A proline in an exposed loop, the second of a back-to-back pair, marks this site on dTDP-4-dehydrorhamnose 3,5-epimerase from Alphaproteobacteria. The binder is a helical minibinder of 64 residues. All structures and outcomes here are computed predictions, and none has been confirmed by experiment.

Target sequence: MDVKTTDLPGVLVLKPRRFADQRGYFVETYNQRTFAEAGVDAQFVQDNQSFSAKAGTIRGLHFQLPPASQAKLVRAVRGAIFDVAVDLRAGSPTYGRWIGETLTAGGGEQLLIPRGFAHAFCTLEDDVEVAYKVDDYYAPTCESGLIWNDRDLKIEWPLEAGGAFLSDKDAKLGRFADFVSPFHFDASAP

Starting binder: SKEYDFVPPEEREVKIKIKEAARAKDAEALKEALLKLNELHGGRKKISAEDLEIMVKYYIKKYQ

Here is the predicted structure of the unmutated complex.
């Protein structure tokens, strides 16, 4: 397994080994033992999948509030995405900073997004499928988010001339300037 | 959200209790409701007293 750290403490890029032969390849897209050895200690309980028809589709920025916060392990099943994490942990040296990683079905890259981060992605082509694991169940009481084009976060979306395509809900999310975080950075984490 | 059209009845009741306790600034009722939400999710979070106080402050502010 290839593991890369990012500029956001706790956010990892993982690439599980693929075993190729004449038929194609086999990959363990998740294995609790090998992923724990790579630094993924989340106890995943729910798997989600989305299909997005248009390139430039943005979903996010999403998170769940405590006590139902979520870690996420994200991969592209079909096509490619620009996958974004935003550090919302009060006291973090990277509070309010973001990273983006290209995840492709062909490359098999995965992004680990810890609890205390917001998540979004932008599709890089038509007909994209994204799968992700979460370590807590959907909690409508705890649903929250931040606006995708926030002036203070300044996320650099890889959009074509056609612009972004979002749900009405995601287009109306709140601003980072008004956000007082209920998440806290734990400096004792490895 | 359009992705989730159904909220379980028990979680809907906890949501109401959270909102009412937060509007009333009733910290003890709010703590009880937040712990109940974690219980409905299988008790997946070990919530310290410090974390619970942070949540209470957040939810009180959220519902003013």
């Amino acid at each position: 397994m290839d593991v890369k750290t990012t500029d956001l403490p706790g956010v990892l890029v993982l690439k599980p080994r693929r075993f190729a032969d004449q038929r194609g390849y086999f990959v363990e897209t998740y294995n609790q033992r090998t992923f724990a050895e790579a630094g993924v200690d989340a106890q995943f309980v729910q798997d989600n999948q989305s299909f997005s028809a248009k390139a430039g589709t943005i979903r996010g920025l999403h998170f769940q509030l405590p006590p139902a916060s979520q870690a996420k392990l994200v991969r592209a099943v079909r096509g490619a995405i620009f996958d974004v994490a935003v550090d919302l942990r009060a006291g973090s040296p990277t509070y309010g900073r973001w990273i983006g990683e290209t995840l492709t079905a062909g490359g098999g890259e995965q992004l680990l997004i810890p609890r205390g981060f917001a998540h979004a992605f932008c599709t890089l082509e038509d007909d994209v499928e994204v799968a992700y694991k979460v370590d807590d169940y959907y909690a409508p009481t705890c649903e929250s988010g931040l606006i995708w084009n926030d002036r203070d976060l300044k996320i650099e979306w890889p959009l074509e001339a056609g612009g972004a395509f979002l749900s009405d809900k995601d287009a109306k999310l709140g601003r980072f300037a008004d956000f007082v975080s209920p998440f806290h950075f734990d400096a004792s984490a490895p | 959200s359009k992705e989730y059209d159904f909220v379980p009845p028990e979680e809907r009741e906890v949501k109401i209790k959270i909102k009412e306790a937060a509007r009333a600034k009733d910290a003890e009722a709010l703590k009880e409701a937040l712990l109940k939400l974690n219980e409905l999710h299988g008790g997946r979070k070990k919530i310290s007293a410090e974390d619970l106080e942070i949540m209470v402050k957040y939810y009180i502010k959220k519902y003013q």

That proline is the target's Pro67, and the binder's third and fourth helices lie against its loop. The first two helices meet the target's Tyr138 to Thr141. Each candidate adds mutations to the template, meaning the best design so far.

Q: What do V7M, E11M and I47A do together?

A: They give a predicted loss. In the template, the binder's Val7, in a loop, and Glu11, in helix 2, rest on the target's Pro140, while its loop residue Ile47 grazes the target's Pro67. The candidate cannot be placed reliably, so no single mutation can be blamed.

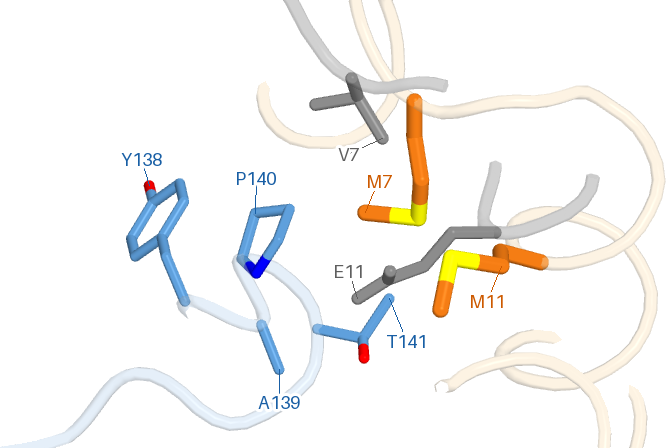
E11M and V7M near the target's Tyr138 to Thr141, with old side chains in gray, new ones in orange and target residues in blue. Each close-up shows one of several predicted models, with close polar atoms joined by dashes; only those that persist from model to model count as bonds in the text.

Q: How does the binder fare with E11R, I18G and Y59F?

A: It is far less likely to bind, by the model. Originally the binder's Glu11 and Ile18, in helix 2, meet the target's Pro140 and, faintly, Thr141, while its Tyr59, in helix 4, hydrogen-bonds to the target's Pro66 backbone. No dependable pose emerges. The charge reversal or a helix-loosening glycine could be responsible, but neither is tested alone.

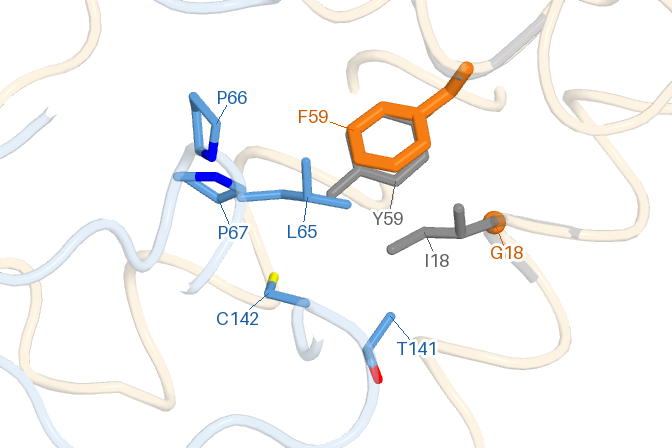
Y59F and I18G, overlaid on the template's pose, with the target's Leu65 to Pro67, Thr141 and Cys142.

Q: What about I54L, Y59L and K61Q, all in helix 4?

A: The modelled interface deteriorates sharply. The template's Ile54 lies against the target's Pro182 and His184, its Tyr59 bonds to the target's Pro66 backbone, and its Lys61 just reaches the target's Val180. The new contacts are uncertain. Losing the aromatic ring at position 59 is one possible cause.

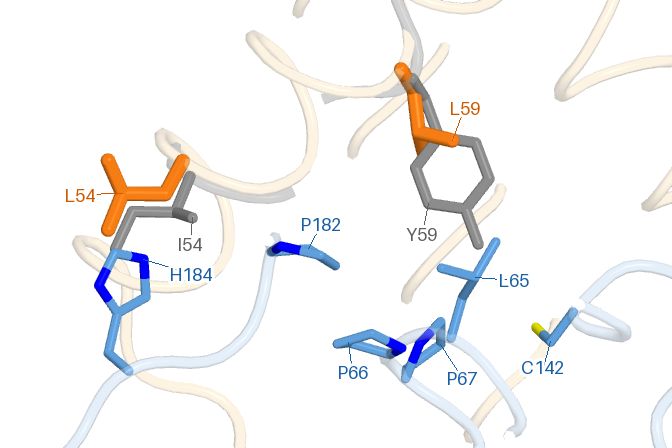
Y59L and I54L, overlaid on the template's pose, near the target's Pro66, Pro182 and His184.

Q: What follows from K45R, in the loop after helix 3?

A: It is predicted to weaken binding. The binder's Lys45 forms a salt bridge with the target's Asp136 and hydrogen-bonds to the backbone of Pro67 and Ser69, close to the target's positive Arg115. Arginine keeps the charge, but its broader tip may fit this spot poorly. No trustworthy pose is available to check that.

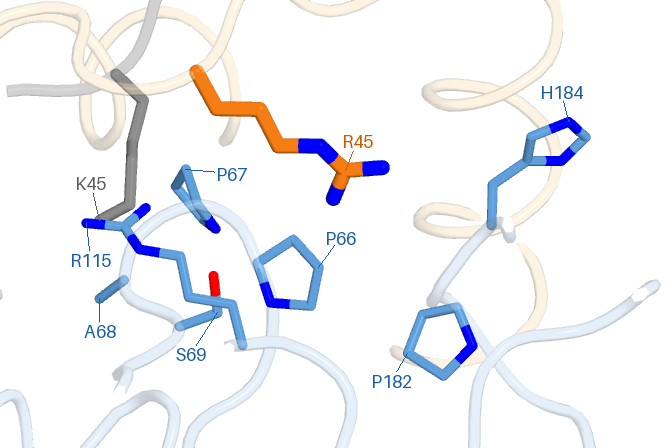
K45R among the target's Pro66 to Ser69 and Arg115.

Q: What does Y59I do on its own?

A: It is expected to reduce affinity greatly. Isoleucine cannot make the hydrogen bond from the binder's Tyr59 to the target's Pro66 backbone, and it replaces a long, flat ring with a short, branched group. The candidate's placement is unresolved, but lost reach and packing surface are plausible reasons.

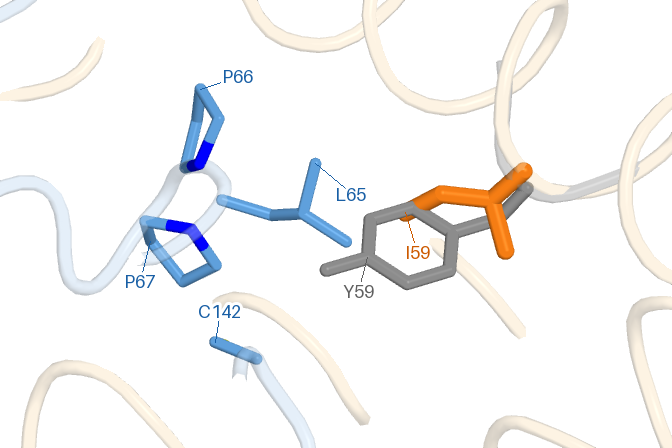
Y59I, overlaid on the template's pose, with the target's Leu65 to Pro67 and Cys142.

Q: And I54F by itself?

A: The result is a predicted loss, so the starting binder remains the template. Its Ile54 sits against the target's Pro182 and His184. Phenylalanine is also hydrophobic, though larger, and without a reliable pose the contacts do not explain the decline in this background.

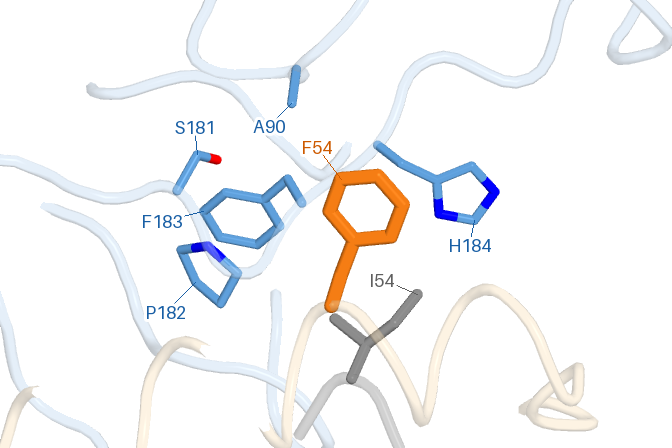
I54F beside the target's Ser181 to His184.

Q: What happens with K15H, in helix 2?

A: It brings a large predicted gain and becomes part of the template. The binder's Lys15 touches only the target's Thr141, whereas His15 lies across Ala139, Pro140 and Thr141 and hydrogen-bonds to that threonine. A compact ring with polar nitrogens seems well matched to this small, partly polar surface. Nearby, the binder's Tyr4 shifts from the target's Tyr138 to Pro140 and Thr141, and the binder's Phe6 takes its place. The binder's His41 and Arg44 give up some packing.

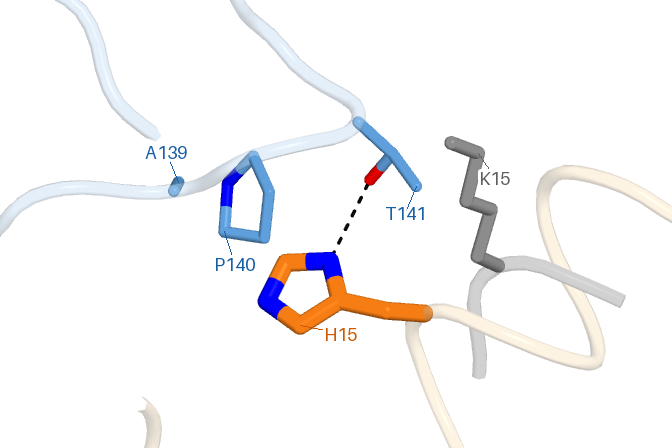
K15H with the target's Ala139, Pro140 and Thr141.

Q: What is the effect of N38S, in helix 3?

A: Predicted binding is about the same, and the template keeps Asn38. Both asparagine and serine lean on the target's Pro67, which suggests that either small polar side chain will serve. Elsewhere, the binder's Lys62 gains packing against the target's Leu65, and the binder's Lys45 loses its packing on Pro67.

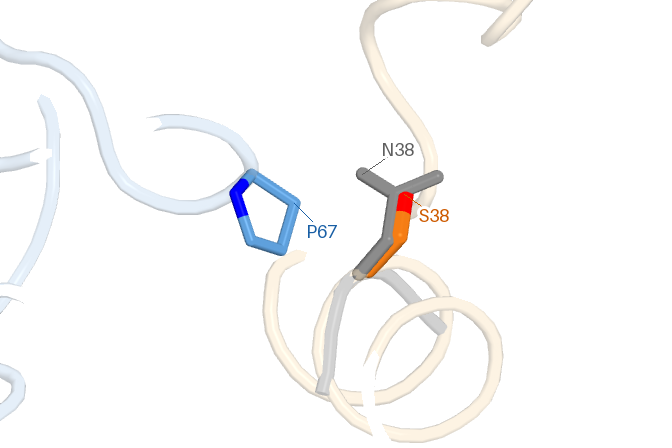
N38S next to the target's Pro67.

Q: How does Y63R, at the end of helix 4, turn out?

A: This candidate is less likely to bind, by the model. The binder's Tyr63 covers the target's Thr141 and hydrogen-bonds to its backbone, while arginine only brushes it. The rigid ring probably supplies packing and positions the hydroxyl in a way that a flexible, charged chain does not.

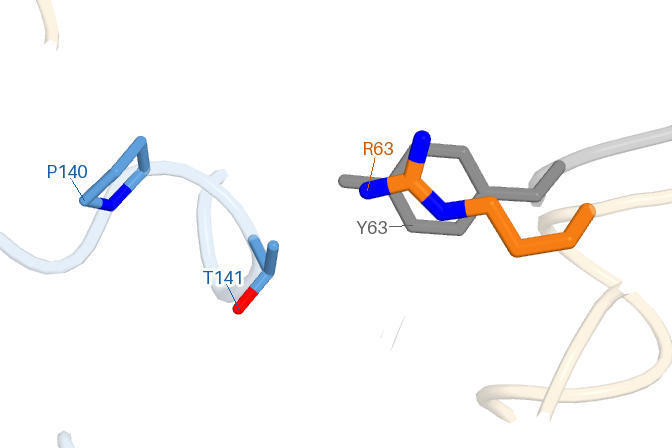
Y63R near the target's Pro140 and Thr141.

Q: What comes of combining F6M, Y59I and K62I?

A: A large predicted loss follows. In helix 1, the binder's Met6 keeps Phe6's contact with the target's Tyr138 but loses Pro140. In this template Tyr59 fits against the target's Leu65 and Cys142 and bonds to Pro66, whereas Ile59 hardly reaches the surface. The binder's Ile62 also lacks Lys62's hydrogen bond to the target's Glu143 backbone. Y59I is a likely contributor, given its earlier effect alone.

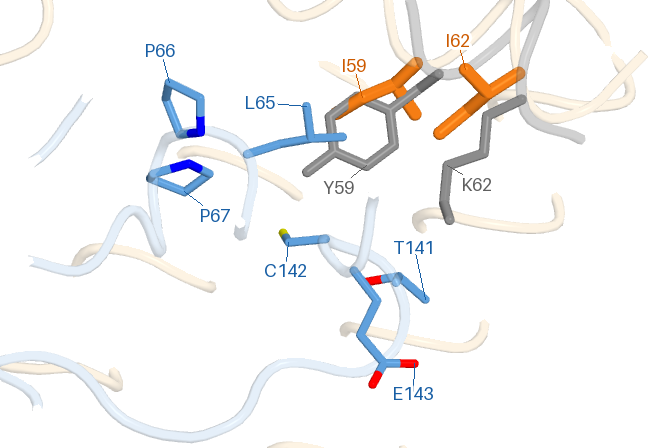
Y59I and K62I with the target's Leu65 to Pro67 and Thr141 to Glu143.

Q: What does E39K, in helix 3, do?

A: Expected affinity is essentially unchanged, and the mutation is not kept. Neither glutamate nor lysine makes lasting contact with the target here, which is probably why the charge can be reversed.

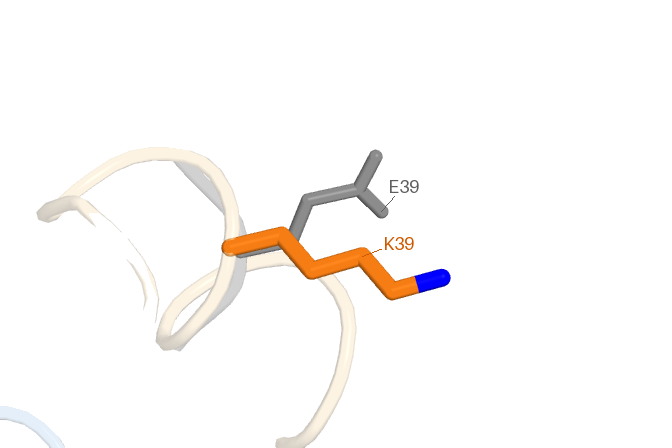
E39K, with no target residue near enough to draw.

Q: How do I16K, K45Y and I54F fare as a set?

A: The modelled interface improves, and all three enter the template. The binder's Tyr45 rests on the target's Pro66 and Pro67. It gives up lysine's hydrogen bonds and the salt bridge to the target's Asp136, but also removes a positive charge beside Arg115, to which the binder's Arg44 backbone now hydrogen-bonds. The binder's Phe54 spreads over the target's Val180, Ser181 and Pro182, where Ile54 meets only Pro182. Position 16, in helix 2, has no stable contact either way.

Aromatic rings often pack well on prolines, which may explain the gain, but the credit cannot be divided. I54F alone is unfavorable in the starting binder, so either its effect depends on context or the other mutations outweigh it.

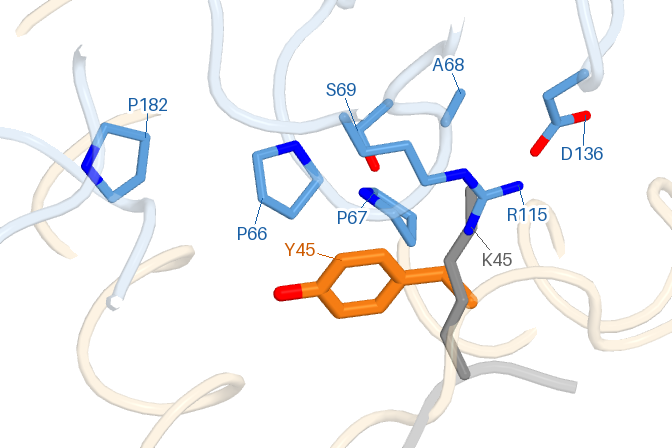
K45Y with the target's Pro66, Pro67, Arg115 and Asp136.

Q: What about V7D, Y59V and K62H?

A: They are predicted to weaken binding severely. The binder's Val7 sits on the target's Tyr138 and Pro140, but charged Asp7 merely skims Tyr138. The binder's Val59 and His62 make no lasting contact, giving up the packing on the target's Leu65 and Cys142 and the backbone bonds to Pro66 and Glu143. Two patches loosen at once, which may account for the size of the loss.

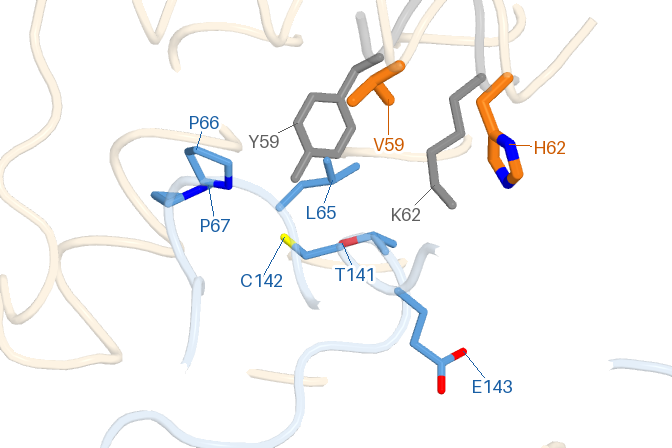
Y59V and K62H near the target's Leu65, Pro66, Cys142 and Glu143.

Q: What happens with K19Q, in helix 2?

A: The modelled interface holds steady, and Lys19 stays in the template. Lysine and glutamine both lie against the target's Thr141, so this contact seems not to need a charge.

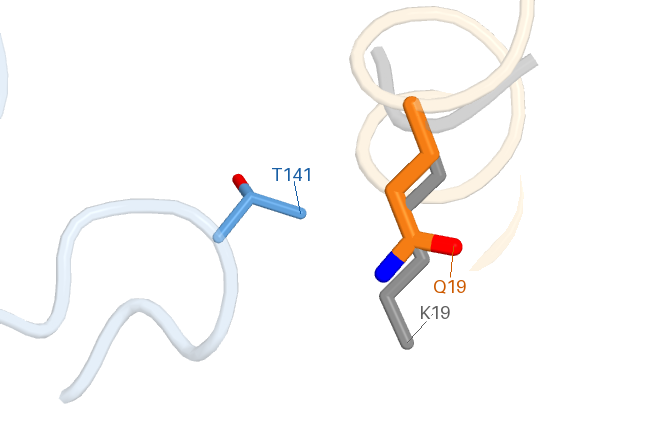
K19Q beside the target's Thr141.

Q: What is the effect of H15Y?

A: It is expected to reduce affinity. The binder's Tyr15 still covers the target's Ala139 to Thr141, but trades histidine's hydrogen bond to Thr141 for one to the Tyr138 backbone. The binder's Glu3, Leu37 and Tyr59 lose contact with the target's Pro140, Pro67 and Cys142, respectively. The longer side chain may nudge the binder out of position.

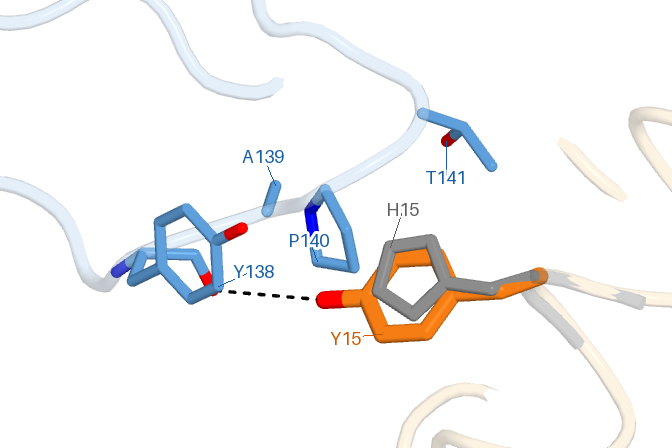
H15Y with the target's Tyr138 to Thr141.

Q: What does Y59F do on its own?

A: The candidate is about as likely to bind, by the model, and the template retains Tyr59. Phenylalanine lacks the hydrogen bond to the target's Pro66, yet still meets Leu65 and Cys142 and adds Thr141. The ring therefore appears to matter more than the hydroxyl. This also suggests that E11R or I18G drives the earlier loss involving Y59F, though the templates differ.

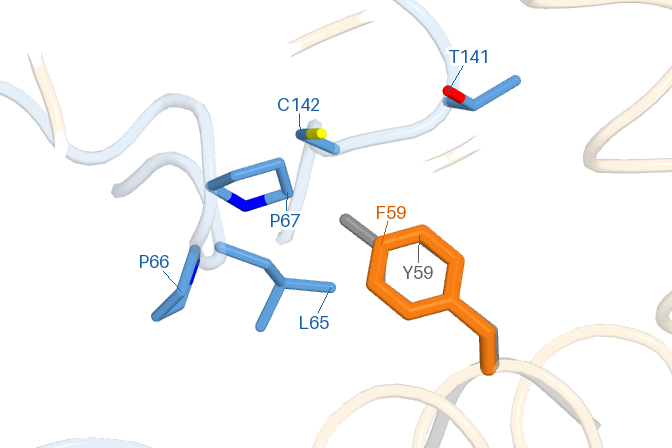
Y59F among the target's Leu65 to Pro67, Thr141 and Cys142.

The best design overall carries K15H, I16K, K45Y and I54F. It shows a large predicted gain over the start, and its interface is modelled with confidence.

Final binder: SKEYDFVPPEEREVHKKIKEAARAKDAEALKEALLKLNELHGGRYKISAEDLEFMVKYYIKKYQ

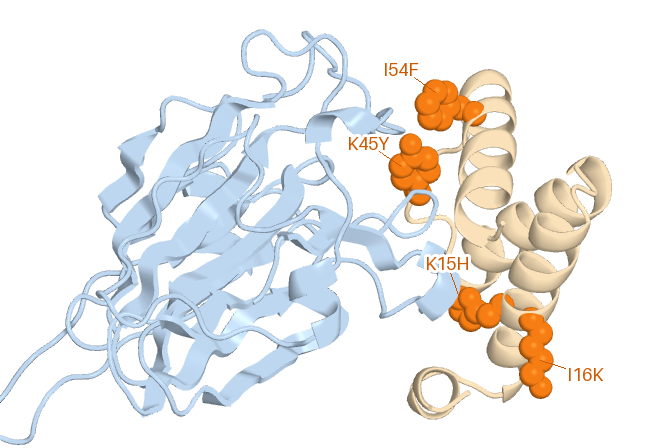
The final complex, with the target in pale blue, the binder in pale orange and the side chains that differ from the start as orange spheres.

For this target, the predictions favor rings laid against proline-bearing surfaces. The target's Ala139 to Thr141 is best served by histidine at binder position 15, which packs and hydrogen-bonds to the threonine, and less well by lysine or tyrosine. Binder position 59 calls for tyrosine or phenylalanine against the target's Leu65 and Cys142, and position 63 favors tyrosine against Thr141. The binder's Tyr45, on the proline pair, and Phe54, on the target's Val180 to Pro182, are supported only as a set with Lys16. Binder positions 19, 38 and 39 tolerate the polar replacements tried.

The predictions argue against aliphatic side chains at position 59 and arginine at 45 or 63. They also suggest keeping the binder's Phe6, Val7 and Lys62, though that evidence comes only from candidates with several mutations.